Scientist: The target is a VHS domain-containing protein from Poales, possibly just one domain of it: MYPVGTAPRPGSRLPAASRVDKATSHLLQGPDWAVNLEICDTLNADRWQTKDAVKAVKKRLQNKDPKVQFFTLTLLETMMKNCGEYVHSEVAELHVLQEMVKIVQKKHDMQVKDKILILLDSWQEAFGGPGGKYPQYYWSYIELKVWLQIFPQCKPHTFQQNQSSIHFCGAKNMP

The starting minibinder is: NSGKSKEEYYEEYKELLELLKKGGLPQEFVDEFEELLKELKEGDAKKAIKELTKLQFKIAKYIRKAFN

In silico complex, binder last:
């Protein structure tokens, strides 16, 4: 007896949210571009899956493993580039940007923090400043700019190799 | 960072204030920020930086509440 309203769909038609863990597995040797693009194709074909997919992405960002976090940010970047306004809207509305800000403010992997700063800088420019359609991107970027002005030692230095490997970030080191 | 001149601090804070103003930061924060920039440039820079840091924590808290 068939379930009412649904039938299994071939390949790329599985729920996008159900593939997020595979796309962000700590077992990966590098980004799984095929799975990442498959997720994007599914969302482009069925915008109603967007909220659940973005919720799954947010949950993976909350994973403490920096490999999981980095692969999640790579997936999120791919979604932001290849999907339409429904992804941009849900990312702004579901507090994904808040999770990204929290990671930068904590003592975490500098590569992950650098990726977050690059993405937020790009998105605040691309998706409209404070008067744009998604002002959350601007304000998340500004929140980090204010915070890094207070704690400049928490800034990732992609080109500098002094004491950056022992940097500690947090409100406990307030001036 | 720790080797910054008074002029470098001034320019960094000035740039940050312009970003905050573009976002519509309430005028009372802008006014306090501008007073401290004036003190940084013309008065006791060490005191001004200390007060600017306190103001930045207030502003960060405001941003988190208002836009998150």

Colleague: All the structures and binding changes here are computational predictions, not observations.

Scientist: What happens with tryptophan in place of the binder's Lys22 and Gly23, and threonine in place of Gly24 and Asn68?

Colleague: That design is predicted to bind far worse. Lys22 and Gly23 end helix 1 near the target's Pro130 and Tyr138. Tryptophans may crowd that spot, but the new complex is too uncertain to blame any one swap.

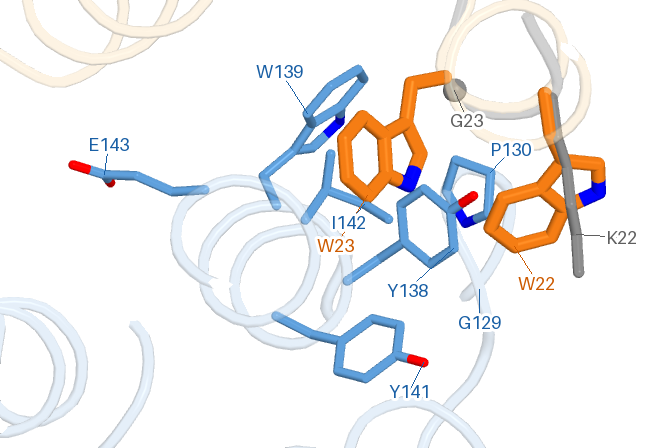
Tryptophans in place of Lys22 and Gly23, overlaid on the earlier pose near target Pro130, Tyr138 and Trp139, with old side chains gray, new ones orange and target residues blue. In every panel, a dashed line is a polar contact in that particular model; the description keeps to bonds found in a majority of the models.

Scientist: And leucine in place of Gln56, in helix 3?

Colleague: It is far superior by the score and becomes the incumbent. Leucine keeps glutamine's contacts with target Val146 and Ile150 and adds Gln149. This largely greasy patch probably suits a hydrocarbon better than an amide.

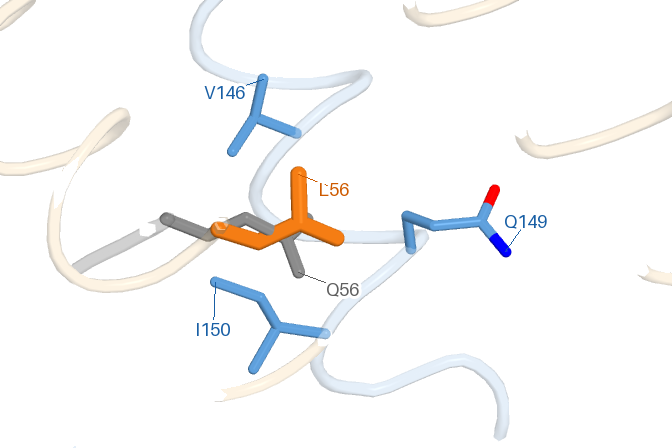
Leucine in place of Gln56, beside target Val146, Gln149 and Ile150.

Scientist: Next, phenylalanine in place of Leu16, tyrosine in place of Arg64, and methionine in place of Phe57 and Phe67?

Colleague: Together they are predicted to diminish binding sharply. Position 16 keeps its target partners, and 67 still meets Trp139. Position 57 retains only target Ile150, and 64 loses its salt bridge to Glu143. The swaps' separate effects are unclear.

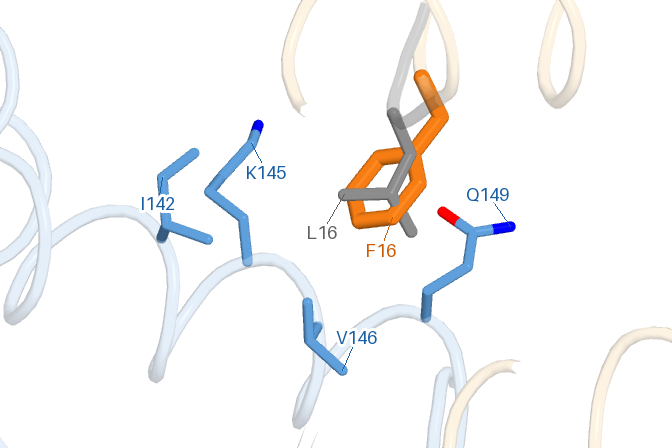
Phenylalanine in place of Leu16, beside target Lys145, Val146 and Gln149.

Scientist: What about aspartate in place of Glu12 and asparagine in place of Leu56?

Colleague: The pair is far inferior by the score. The shorter aspartate loses a hydrogen bond to target Gln149. Asparagine also loses Gln149 and puts an amide back against Val146 and Ile150. Either swap could be responsible.

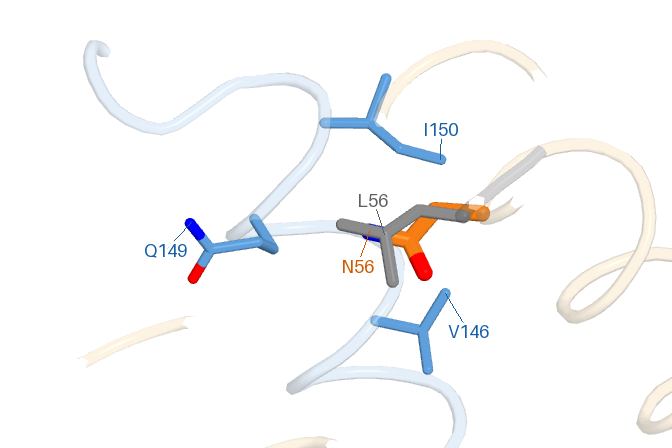
Asparagine in place of Leu56, beside target Val146, Gln149 and Ile150.

Scientist: Glutamate in place of Leu16, in helix 1?

Colleague: That is predicted to be strongly deleterious. Leucine rests against target Lys145, Val146 and Gln149. Glutamate hydrogen-bonds to the Val146 backbone but loses Lys145. One bond probably cannot repay partly burying a charge.

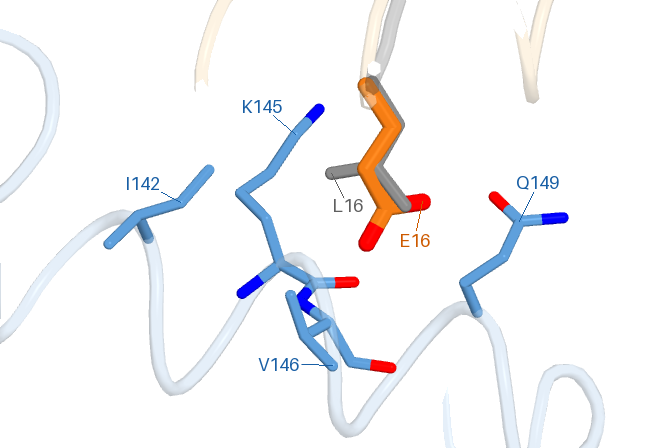
Glutamate in place of Leu16, beside target Lys145, Val146 and Gln149.

Scientist: How does leucine in place of Phe57 fare?

Colleague: It is predicted to be neutral, so the incumbent stays. The ring reaches target Ile150, Phe151, Met174 and Pro175, while leucine reaches only Ile150. The extra contacts apparently add little.

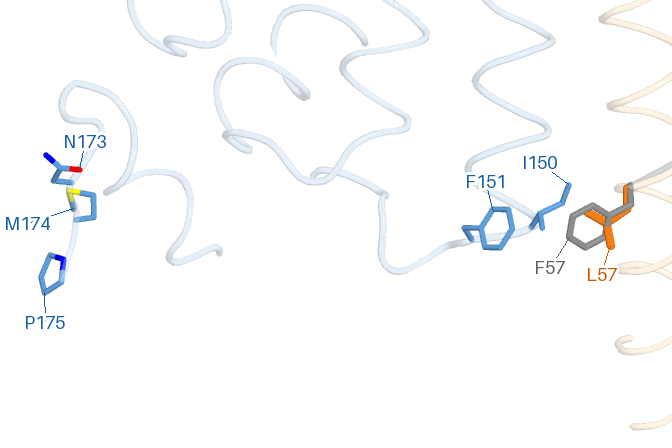
Leucine in place of Phe57, near target Ile150, Phe151, Met174 and Pro175.

Scientist: And histidine in place of Leu16, with methionine in place of Phe57?

Colleague: This design is predicted to bind much worse, and its placement is too unreliable to read contacts. Since position 57 tolerates leucine, I suspect the polar histidine facing target Val146, though neither swap is isolated.

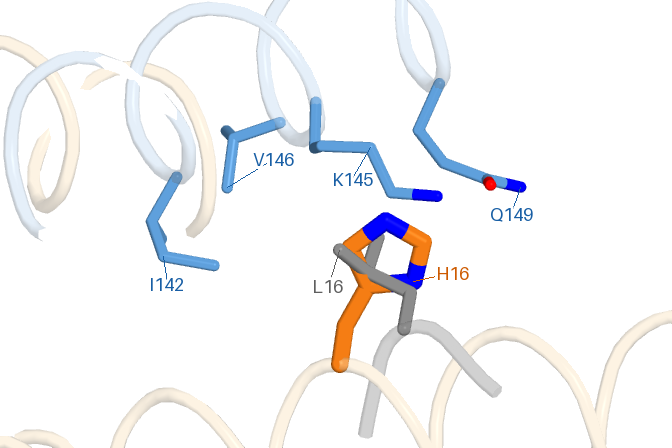
Histidine in place of Leu16, near target Lys145, Val146 and Gln149.

Scientist: What does isoleucine in place of Leu56 do?

Colleague: It is predicted to diminish binding greatly. Isoleucine keeps target Ile150 but loses Val146 and Gln149, and the binder's Phe57 slips off target Phe151. New contacts from helix 1 evidently don't compensate. Isoleucine branches nearer the backbone than leucine, so shape seems to matter alongside greasiness.

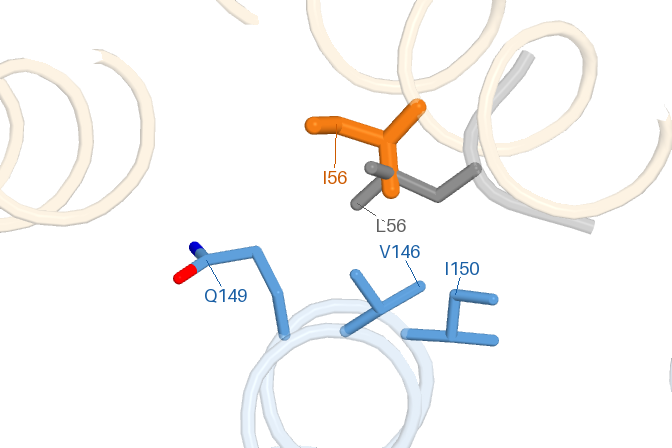
Isoleucine in place of Leu56, near target Val146, Gln149 and Ile150.

Scientist: Now phenylalanine in place of Tyr13 and glutamate in place of Leu19, both in helix 1?

Colleague: They are predicted to boost binding, giving a new incumbent. Position 13 still leans on target Gln149. Position 19 keeps its backbone hydrogen bond to target Tyr138, trading contact with Ile142 for a salt bridge to Lys145 and a hydrogen bond and packing with Tyr141. The binder's Ile63 and Ala66 also gain contacts. Glutamate's polar partners plausibly help, but the credit belongs to the pair.

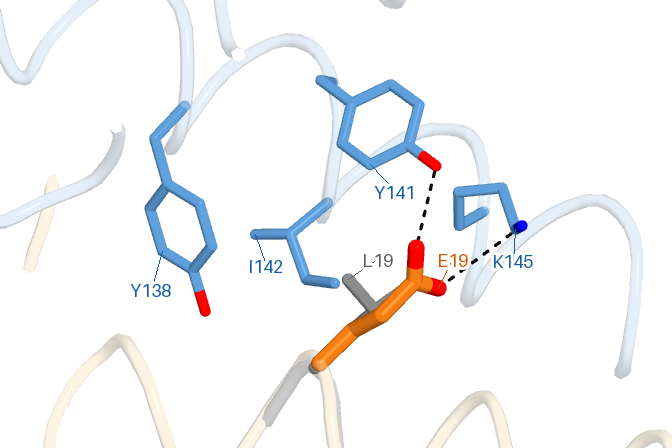
Glutamate in place of Leu19, beside target Tyr138, Tyr141, Ile142 and Lys145.

Scientist: What about histidine in place of Phe13, isoleucine in place of Thr53, leucine in place of Ala60 and valine in place of Ala66?

Colleague: That design is superior by the score and takes over as incumbent. Histidine adds a hydrogen bond to target Gln149. In helix 3, Ala60 only grazes target Val146, whereas leucine nestles among Glu143, Val146, Trp147 and Ile150. Valine stays against target Trp139, and isoleucine makes no lasting target contact. Filling the space at 60 may help, though no swap is tested alone.

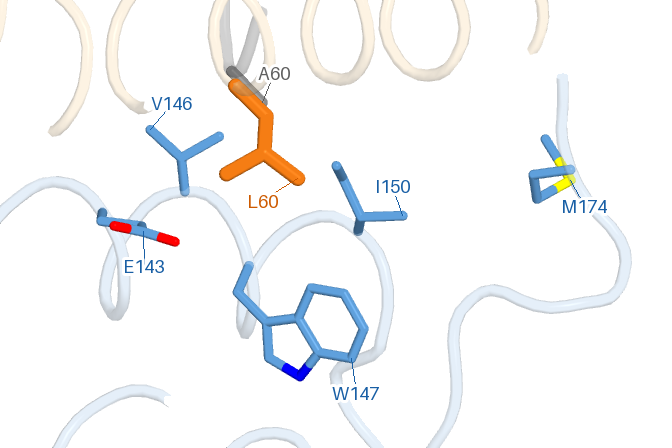
Leucine in place of Ala60, among target Glu143, Val146, Trp147 and Ile150.

Scientist: Then alanine in place of Glu12 and Leu16, proline in place of Glu19, and tyrosine in place of Arg64?

Colleague: The combination is predicted to be heavily deleterious. On the target, position 12 loses its hydrogen bond to Gln149, 16 loses Lys145 and Val146, 19 loses Tyr141 and Lys145, and 64 loses its bonds to Gln105 and Glu143. Proline may also distort helix 1.

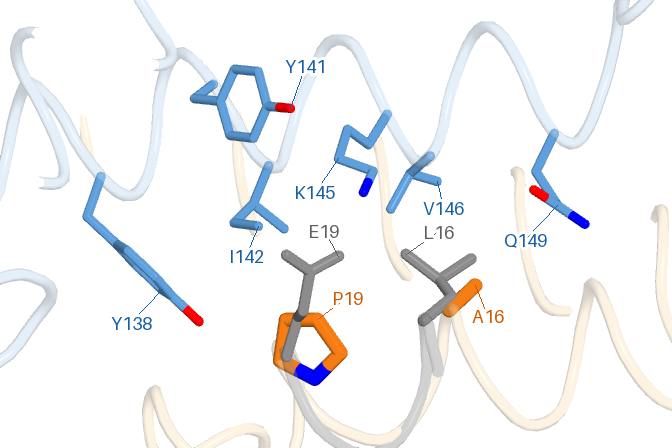
Proline in place of Glu19 and alanine in place of Leu16, near target Tyr141, Lys145 and Val146.

Scientist: And tyrosine in place of Arg64 alone?

Colleague: The score is about level, and the incumbent stands. Arginine's hydrogen bond to target Gln105 and salt bridge to Glu143 give way to a faint brush with Glu143. Those bonds seem dispensable, which points to the helix 1 swaps in the previous design.

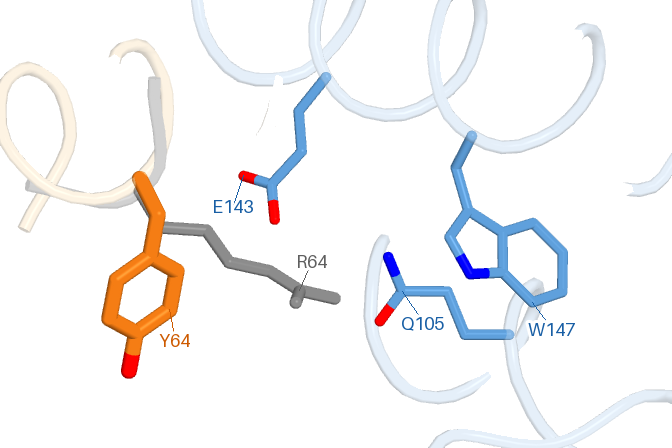
Tyrosine in place of Arg64, near target Gln105 and Glu143.

Scientist: Lysine in place of Phe57?

Colleague: Predicted binding is essentially unchanged, so it isn't kept. Lysine holds target Ile150 but loses Phe151 and Met174, and the binder's His13 drops its hydrogen bond to target Gln149. Lysine's hydrocarbon stem may supply enough packing here.

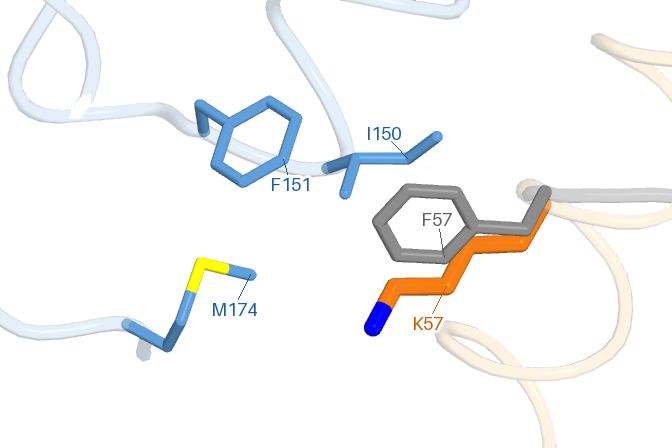
Lysine in place of Phe57, near target Ile150, Phe151 and Met174.

Scientist: How about lysine in place of Gly23, with leucine in place of Phe57?

Colleague: That design is far inferior by the score. Glycine's backbone hydrogen bond to target Tyr138 gives way to lysine lying against Tyr138 and Trp139, and the binder's Glu19 loses target Tyr141. Leucine again reaches only target Ile150. Because that swap is neutral in an earlier design, lysine is the likelier cause, perhaps by pushing the helix end away.

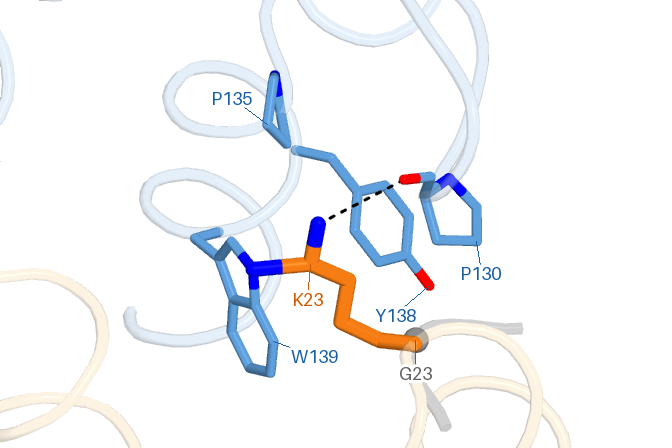
Lysine in place of Gly23, beside target Tyr138 and Trp139.

Scientist: And phenylalanine in place of Arg64?

Colleague: It is predicted to be neutral, leaving the incumbent in place. Like tyrosine, it gives up the bonds to target Gln105 and Glu143. Water may compete for those partners, making the bonds worth little.

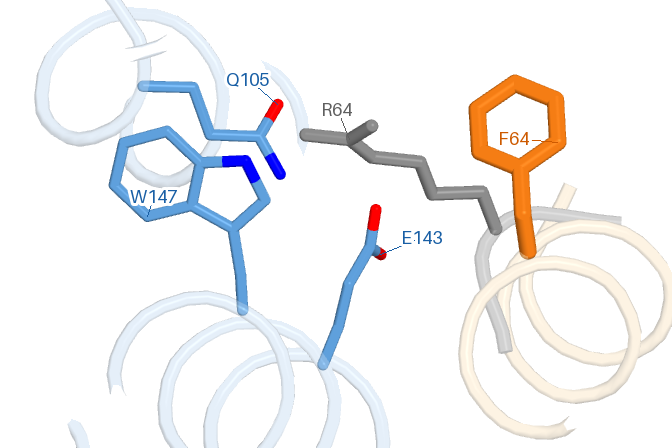
Phenylalanine in place of Arg64, near target Gln105 and Glu143.

Scientist: Which design is best overall?

Colleague: The one carrying His13, Glu19, Ile53, Leu56, Leu60 and Val66. It has a confidently modelled interface and is predicted to bind far better than the start: NSGKSKEEYYEEHKELLEELKKGGLPQEFVDEFEELLKELKEGDAKKAIKELIKLLFKILKYIRKVFN

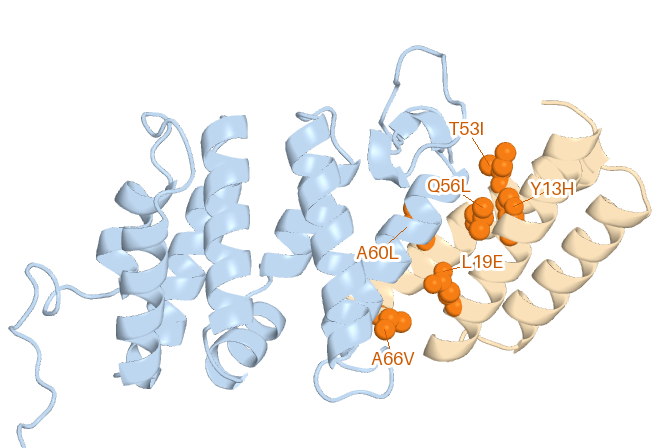
The final complex, with the target pale blue, the binder pale orange and side chains that differ from the start as orange spheres.

Scientist: So what does this target want from a binder?

Colleague: The predictions favor nonpolar packing along the target helix bearing Ile142, Val146 and Ile150. The clearest preferences are leucines at binder positions 16 and 56. Binder Leu20, Leu60 and Ile63 extend that surface, while Val66 and Phe67 cover target Trp139, though their individual worth is untested.

Around that core, the favored designs pair binder Glu19 with target Tyr141 and Lys145, and binder Glu12 and His13 with target Gln149. Binder positions 57 and 64 tolerate quite different side chains. The predictions argue against glutamate at 16, glutamine or isoleucine at 56 and, less certainly, bulky replacements for Gly23.